The target was a phytoene/squalene synthase family protein from Flavobacteriales.

Target sequence: MKEIFDIVSYRSSEITTKLYSTSFSLGIKALDRELHKPIYAIYGFVRLADEIVDTFHNFDKETLLSKFKHDTHESIKDKISLNPILNSFQDVVNSYNIDLDLVDTF

Starting minibinder: SMSRLLKIAVARIIDKAARSYTDEEIEERIESFEEIAEQLAKEGDEESQELLEFFLAVITELKEILNQ

In silico complex, binder last:
């Protein structure tokens, strides 16, 4: 069911945020609770994009980054992605009308 | 940049949520977050500086809402 997948997607973004940055995860908790999930979704996406650039040295980073950028734009257009990080990210981008030009700057 | 996307996205998220806040509630949050930012500014590590930029973006958005 898509509803369950959306839950998995947001939980995946939260896990990503907490594993890569304890400080940022604690900082988010200082905000009102309604803000946590959408901010996790944005941060988890940003963190994954950074890992492609900075961590995956034994892989073809140019091809991975190119595919990630393409999949990001497709997810926003299609309003779904089978990649859980992209799925929660697109939901926030579309729900909050975040400027697509900003998505291109990573 | 990663920081720019995060700052602008946070501003949009805050703007949508804070429509239901009173001016007093916004002022209380600004004061609290300014204290956190002040403490983070004393830290020397990169994670603290990233988190500082995040809270400064939140504070900036809340102050703009007060001035509308």
């Amino acid at each position: 069911m898509k509803e369950i997948f959306d839950i998995v997607s947001y939980r995946s973004s939260e896990i990503t945020t907490k594993l890569y940055s304890t400080s940022f995860s604690l900082g988010i908790k200082a905000l009102d609770r309604e803000l946590h999930k959408p901010i996790y979704a944005i941060y988890g996406f940003v963190r994954l994009a950074d890992e492609i650039v900075d961590t995956f040295h034994n892989f073809d980073k140019e091809t991975l980054l190119s595919k990630f950028k393409h999949d990001t734009h497709e997810s926003i257009k299609d309003k779904i992605s089978l990649n859980p990080i992209l799925n929660s990210f697109q939901d926030v981008v579309n729900s909050y009308n975040i400027d697509l030009d900003l998505v291109d700057t990573f | 940049s990663m920081s720019r996307l995060l700052k602008i996205a946070v501003a949009r998220i805050i703007d949508k949520a804070a429509r239901s806040y009173t001016d007093e509630e916004i002022e209380e949050r600004i004061e609290s977050f300014e204290e956190i930012a002040e403490q983070l500014a004393k830290e020397g590590d990169e994670e603290s500086q990233e988190l500082l930029e995040f809270f400064l973006a939140v504070i900036t958005e809340l102050k703009e809402i007060l001035n509308q």

All structures and binding outcomes here were computed, not measured.

## Step 1: Leu51Phe, Phe54Ile

The binder's Leu51 rested on the target's Ser23, Phe24 and Gly27, and its Phe54 on the target's Phe24, Leu31 and Ile39. Together, the mutations shifted predicted binding sharply for the worse and were dropped. Phe51 lost Gly27 and Ile54 only grazed Phe24, probably leaving that hydrophobic patch underfilled.

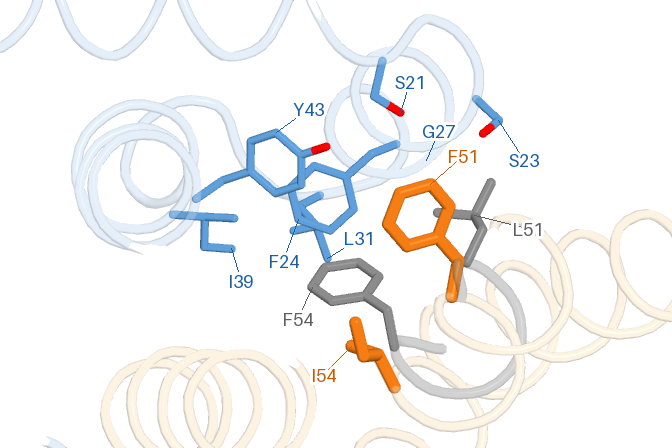
Leu51Phe and Phe54Ile near target Phe24 and Leu31, with old side chains gray, new ones orange and target residues blue. Here and below, any dashes link polar atoms that lie close in one sampled model; the text goes by what most predictions agree on, which may be fewer bonds.

## Step 2: Ser1His, Arg12Leu, Tyr21Asn

Ser1 grazed the target's Thr105, Arg12 hydrogen-bonded to its Tyr96 backbone and touched Ile98, and Tyr21 hydrogen-bonded to its Asp32 and Glu34. Modelled affinity came out far behind the starting design's. No replacement held a steady contact and the binder shifted, plausibly for lack of those polar anchors.

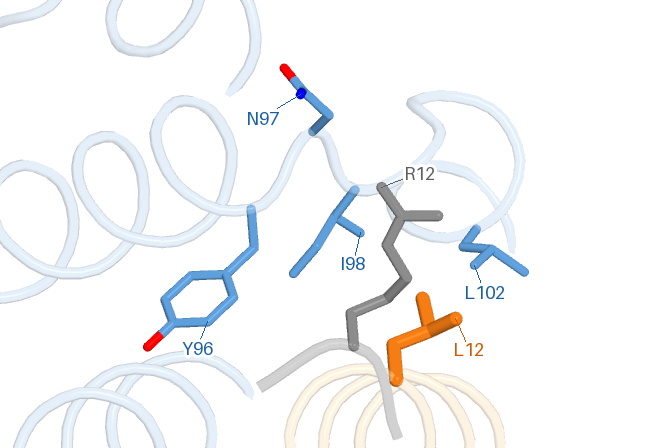
Arg12Leu near target Tyr96 and Ile98.

## Step 3: Ile13Ala, Glu47Asp

Ile13 sat against the target's Pro38, Ile39 and Tyr96, while Glu47 hydrogen-bonded to its Ser23. The prediction was a much worse binder. Ala13 kept only Tyr96 and Asp47 hardly reached Ser23, so both side chains may have been too short.

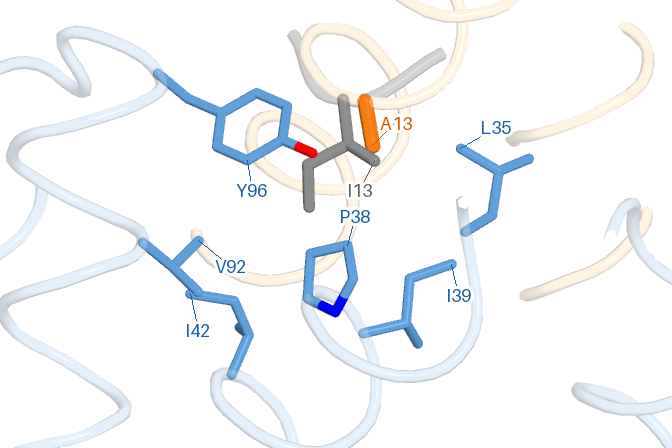
Ile13Ala near target Pro38, Ile39 and Tyr96.

## Step 4: Phe33Tyr, Glu50Gly, Leu51Val

Phe33 touched the target's Leu31, Glu50 brushed its Tyr43, and Leu51 covered its Ser23, Phe24 and Gly27. The short version: likely no change in binding, so the starting design stayed. Tyr33 kept Leu31, Val51 gave up only Gly27, and Gly50 made no steady contact, suggesting that the lost contacts mattered little.

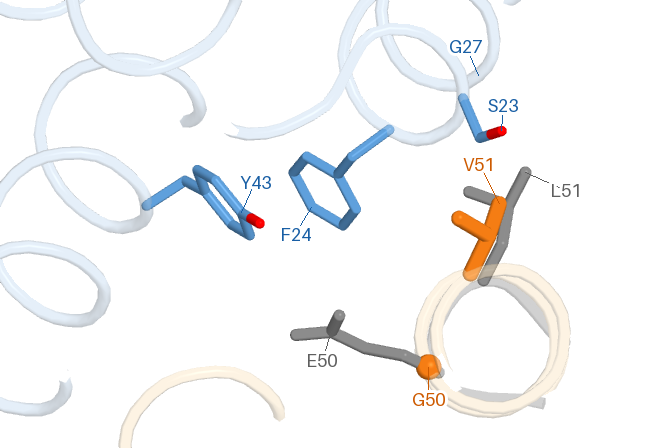
Leu51Val and Glu50Gly near target Phe24 and Tyr43.

## Step 5: Leu6Phe, Phe33Tyr

Leu6 lay against the target's Phe24 and Ile42, and Phe33 against its Leu31. The pair produced tighter predicted binding and became the best design so far. Phe6 added the target's Ile39 and Tyr43, Tyr33 kept Leu31, and the binder's Arg12 gained a hydrogen bond to the target's Asn97 backbone. Fuller hydrophobic packing by Phe6 seemed the likelier cause, though it was never tested alone.

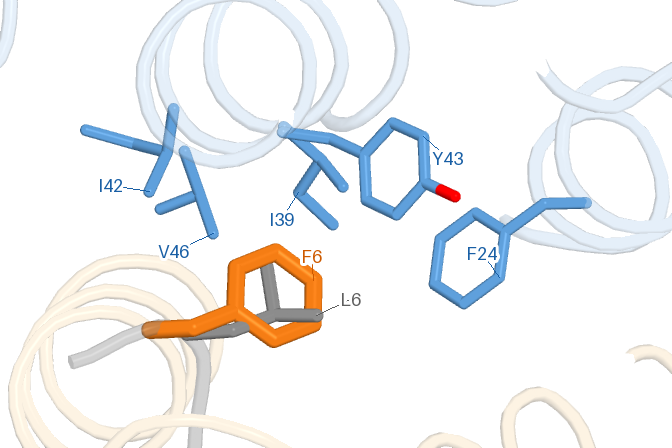
Leu6Phe among target Phe24, Ile39, Ile42 and Tyr43.

## Step 6: Tyr21Trp, Leu51Gln

Tyr21 hydrogen-bonded to the target's Asp32 and Glu34, and Leu51 now touched its Phe24 and Gly27. Against the step 5 design, these mutations shifted computed binding unfavorably and were discarded. Trp21 leaned on Asp32 without either hydrogen bond, and Gln51 touched only Ser23. A polar amide was probably a poor partner for Phe24.

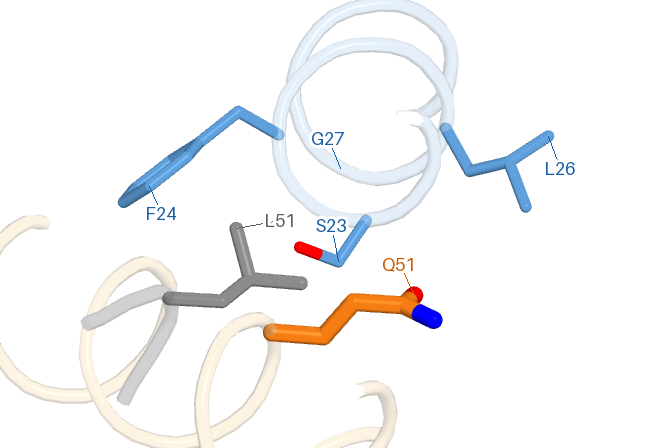
Leu51Gln near target Ser23, Phe24 and Gly27.

## Step 7: Ile13Phe, Glu47Leu, Leu51Phe

On the target, Ile13 contacted Pro38, Ile39 and Tyr96, Glu47 bonded to Ser23, and Leu51 met Phe24 and Gly27. Predicted affinity fell far behind the best design so far. The binder moved, putting Phe13 on the target's Asp32 and Leu35, Leu47 on its Arg47, and Phe51 on Phe24 alone. The ring at 13 may not have fitted isoleucine's slot.

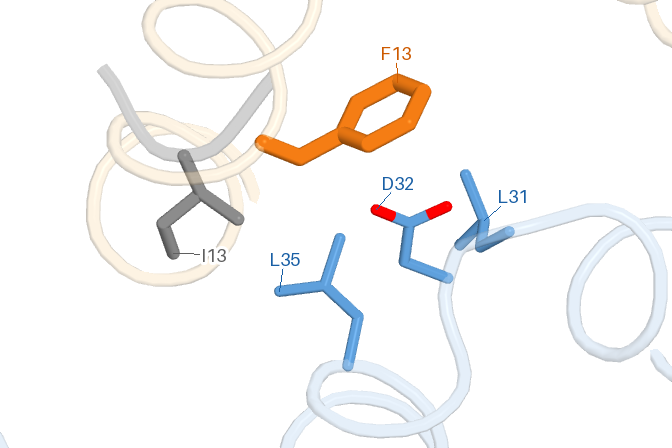
Ile13Phe near target Asp32 and Leu35, with the old binder laid onto the new pose.

## Step 8: Phe55Leu, Tyr33Trp, Glu47His

Phe55 lay over the target's Gly27 and Ala30, Tyr33 touched its Leu31, and Glu47 bonded to its Ser23. This variant was modelled as a much worse binder. Trp33 added a hydrogen bond to the Ala30 backbone, but His47 and Leu55 only skimmed the target. Losing the Ser23 bond and the flat ring over Gly27 probably outweighed that gain.

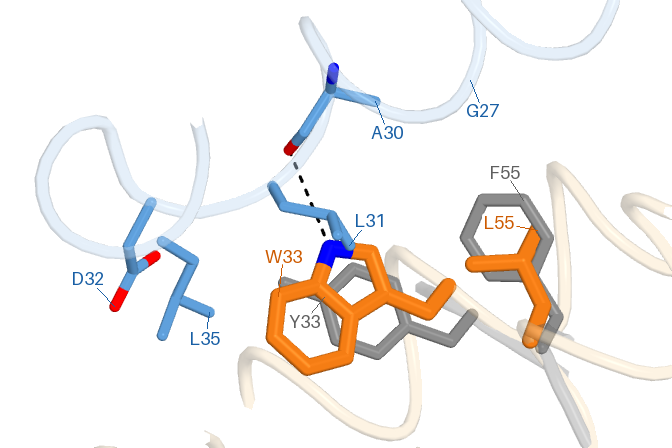
Tyr33Trp and Phe55Leu near target Gly27, Ala30 and Leu31.

## Step 9: Ala17Asn, Leu51Trp, Phe54Tyr

Ala17 touched the target's Glu34 and Leu35, while Leu51 and Phe54 shared its Phe24. In short, binding was likely much worse. Asn17 kept only Leu35, Trp51 reached the target's Ile28, and Tyr54 lost all steady contact. Crowding by tryptophan, or a hydroxyl in a greasy site, could have displaced residue 54.

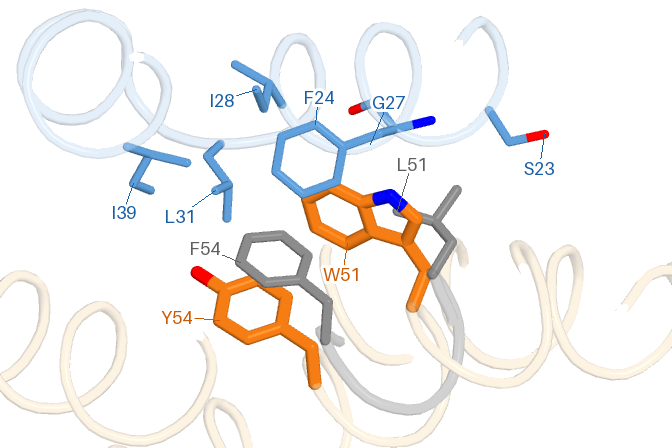
Leu51Trp and Phe54Tyr near target Phe24, Ile28 and Leu31.

## Step 10: Lys16Arg, Phe54Met

Lys16 rested on the target's Tyr96, and Phe54 on its Phe24, Leu31 and Ile39. The pair produced roughly equivalent predicted binding and was not kept. Arg16 added a hydrogen bond to the target's Ser95 backbone, and Met54 traded Ile39 for Ile28. Flexible, nonpolar methionine apparently stood in for the ring.

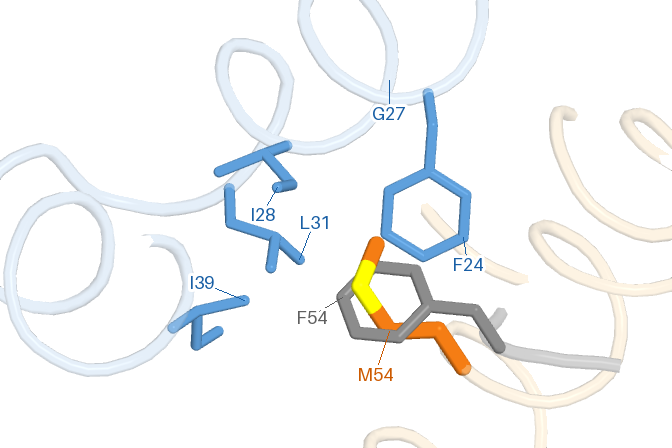
Phe54Met near target Phe24, Ile28 and Leu31.

## Step 11: Ser3Ile, Ile14Val, Phe54Trp

Ser3 had no steady partner, Ile14 touched the target's Leu35, and Phe54 covered its Phe24, Leu31 and Ile39. The mutations shifted modelled binding strongly the unfavorable way. Ile3 stayed free, Val14 nearly lost Leu35, and Trp54 added the target's Gly27 and Ile28. The contacts did not readily explain so large a drop.

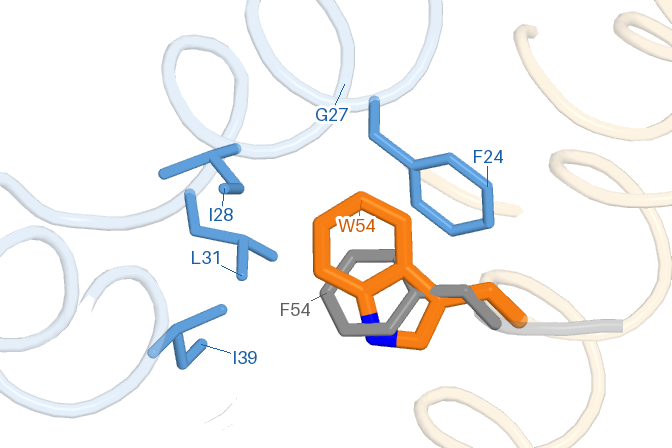
Phe54Trp near target Phe24, Gly27 and Ile28.

## Step 12: Ser3Asp, Ile13Met

Ser3 was free of the target, while Ile13 met its Pro38, Ile39 and Tyr96. Computed affinity came out behind the step 5 design's. Asp3 found no partner, and Met13 kept those contacts and added Ile42. However, the binder's Arg12 lost the target's Ile98 and its Tyr21 lost the bond to Glu34, which may have cost more.

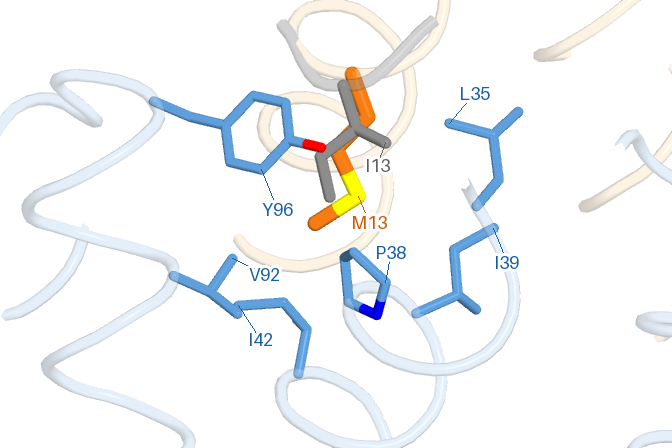
Ile13Met near target Pro38, Ile42 and Tyr96.

## Step 13: Phe6Met, Ala9Met, Ala17Ser

Phe6 contacted the target's Phe24, Ile39, Ile42 and Tyr43, Ala9 its Ile42, and Ala17 its Glu34 and Leu35. The result was a worse predicted binder. Met9 reached the target's Phe89 and Ile98, and Ser17 hydrogen-bonded to Glu34. But Met6 and the binder's Ile13 both lost Ile39, perhaps loosening the hydrophobic center.

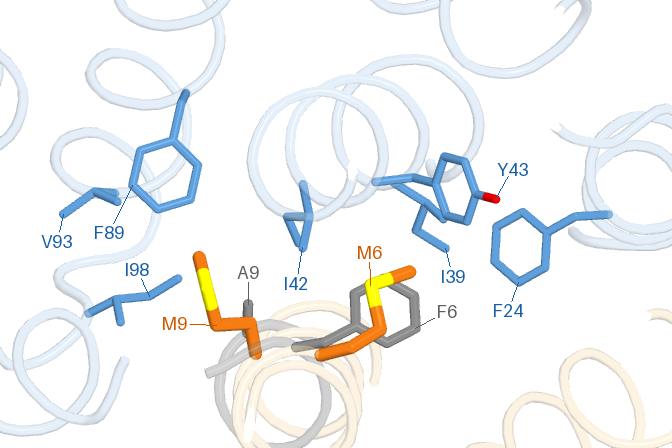
Phe6Met and Ala9Met near target Ile39, Ile42 and Phe89.

## Step 14: Leu51Phe, Phe55Val

Leu51 touched the target's Phe24 and Gly27, and Phe55 its Gly27 and Ala30. The short version: likely far worse binding. Phe51 kept both partners, but Val55 had no steady one. As in step 8, a smaller aliphatic residue at 55 seemed unable to replace the ring.

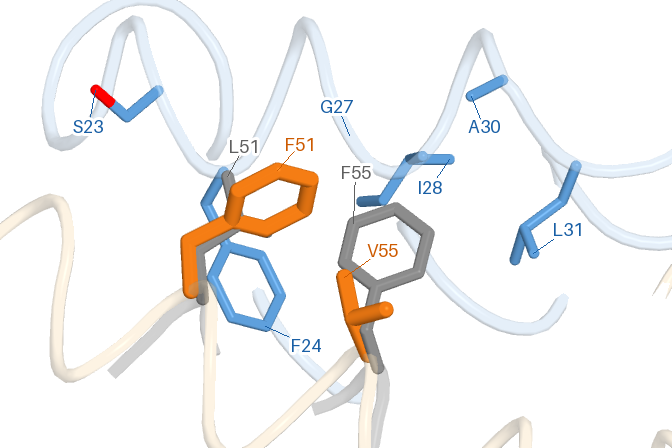
Leu51Phe and Phe55Val near target Phe24, Gly27 and Ala30.

## Step 15: Tyr21Ala, Glu47Arg

Tyr21 hydrogen-bonded to the target's Asp32 and Glu34, and Glu47 to its Ser23. These mutations produced much looser modelled binding. Ala21 lost contact and Arg47 only brushed Ser23, so the missing hydrogen bonds were the likely cause.

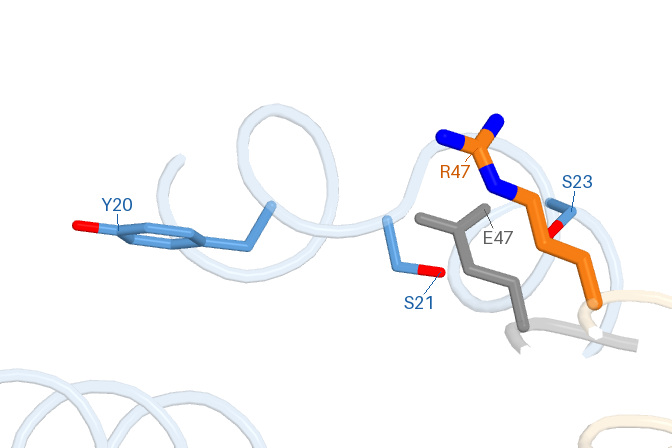
Glu47Arg near target Tyr20, Ser21 and Ser23.

## Step 16: Phe6Tyr, Ile13Phe

Phe6 and Ile13 shared the target's Ile39, with Phe6 also on its Phe24, Ile42 and Tyr43, and Ile13 on its Pro38 and Tyr96. Predicted binding shifted heavily for the worse. No reliable pose emerged, so a buried hydroxyl at 6 or crowding at 13 remained only guesses.

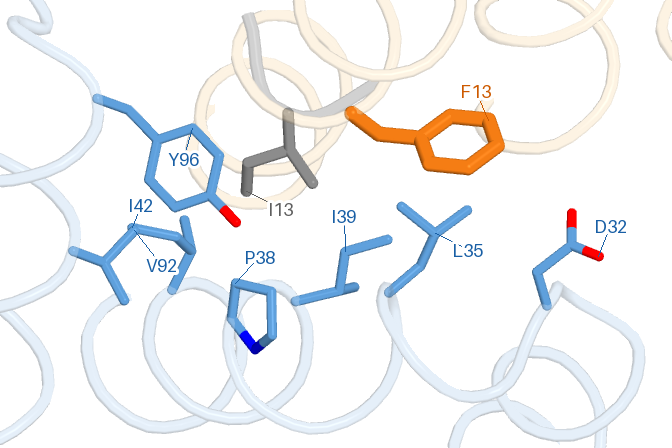
Ile13Phe near target Pro38, Ile39 and Tyr96, with the variant laid onto the earlier pose.

## Step 17: Lys16Arg, Arg29Thr, Phe54Gln

Lys16 touched the target's Tyr96, Arg29 formed a salt bridge with its Asp32, and Phe54 covered its Phe24, Leu31 and Ile39. Expected affinity came out far behind, and the binder could not be placed with confidence. Since Arg16 was tolerated in step 10, suspicion fell on the lost charge and the polar residue at 54.

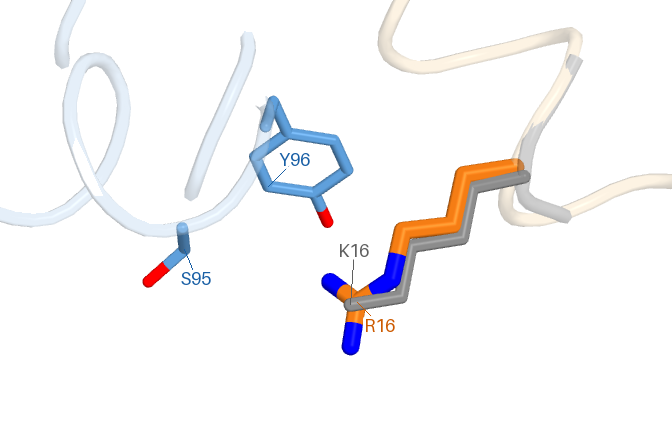
Lys16Arg near target Ser95 and Tyr96.

## Step 18: Ala17Thr, Phe54Met

Ala17 touched the target's Glu34 and Leu35, and Phe54 its Phe24, Leu31 and Ile39. The prediction was essentially no change in binding, so the step 5 design stayed. Thr17 kept both partners and Met54 again swapped Ile39 for Ile28, apparently an even exchange.

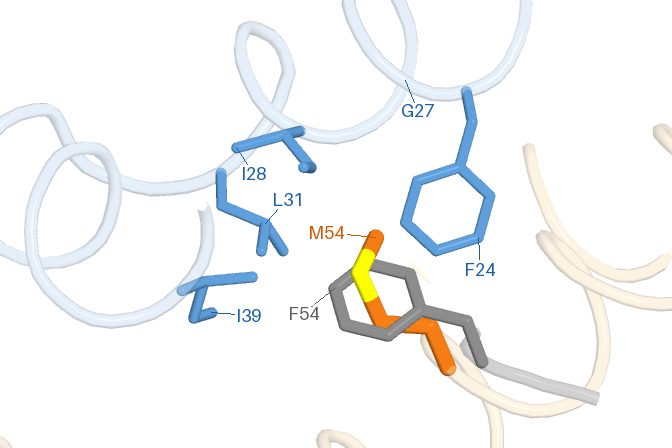
Phe54Met near target Ile28, Leu31 and Ile39.

## Step 19: Tyr21Trp, Leu51Val, Phe55Tyr

Tyr21 bonded to the target's Asp32 and Glu34, Leu51 touched its Phe24 and Gly27, and Phe55 its Gly27 and Ala30. In short, binding was likely better, and all three mutations were kept.

Trp21 lay against both acids and hydrogen-bonded to Glu34, while Val51 touched Ser23 and Phe24. Tyr55 covered the target's Gly27 and Leu31 and hydrogen-bonded to the Gly27 backbone. The binder's Tyr33 also gained bonds to Asp32, and its Phe54 reached the target's Ile28. The smaller valine may have made room for both neighboring rings, though no mutation was isolated.

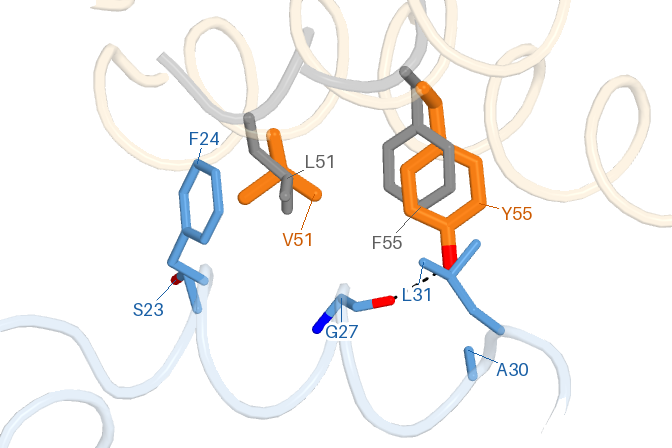
Phe55Tyr and Leu51Val near target Phe24, Gly27 and Leu31.

## The final design and what the target wanted

The best design overall carried Leu6Phe, Tyr21Trp, Phe33Tyr, Leu51Val and Phe55Tyr. It had a confidently modelled interface and was predicted to bind far better than the start.

Final sequence: SMSRLFKIAVARIIDKAARSWTDEEIEERIESYEEIAEQLAKEGDEESQEVLEFYLAVITELKEILNQ

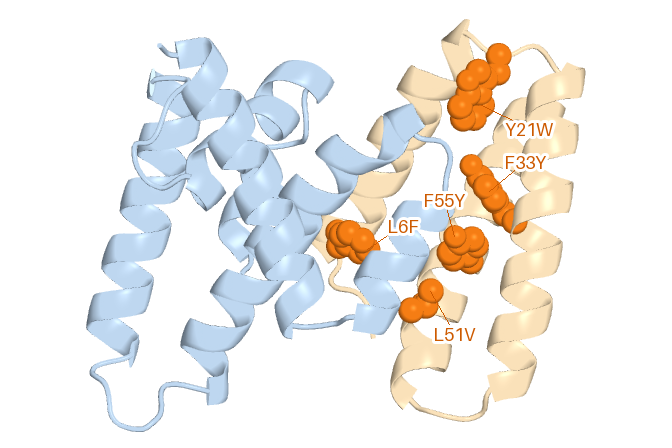
The final complex, with the target pale blue, the binder pale orange and the mutated side chains as orange spheres.

The predictions favored a closely fitted hydrophobic center, with the binder's Phe6, Ile13 and Phe54 sharing the target's Ile39 and covering its Phe24, Leu31, Ile42 and Tyr96 between them. Methionine was tolerated at binder position 54. Position 51 suited valine or leucine, and 55 an aromatic ring over the target's Gly27.

Around that center, they favored keeping the binder's Arg12 on the target's Tyr96 and Asn97 backbone, and its Glu47 on the target's Ser23. The target's acidic Asp32 and Glu34 suited the binder's Arg29 and aromatic hydrogen-bond donors at 21 and 33.

They disfavored replacing Ile13 or Glu47, shrinking 21 or 55, placing large rings at 51, and putting polar groups or tryptophan at 54. Because mutations always came in groups, each of these preferences remained an inference.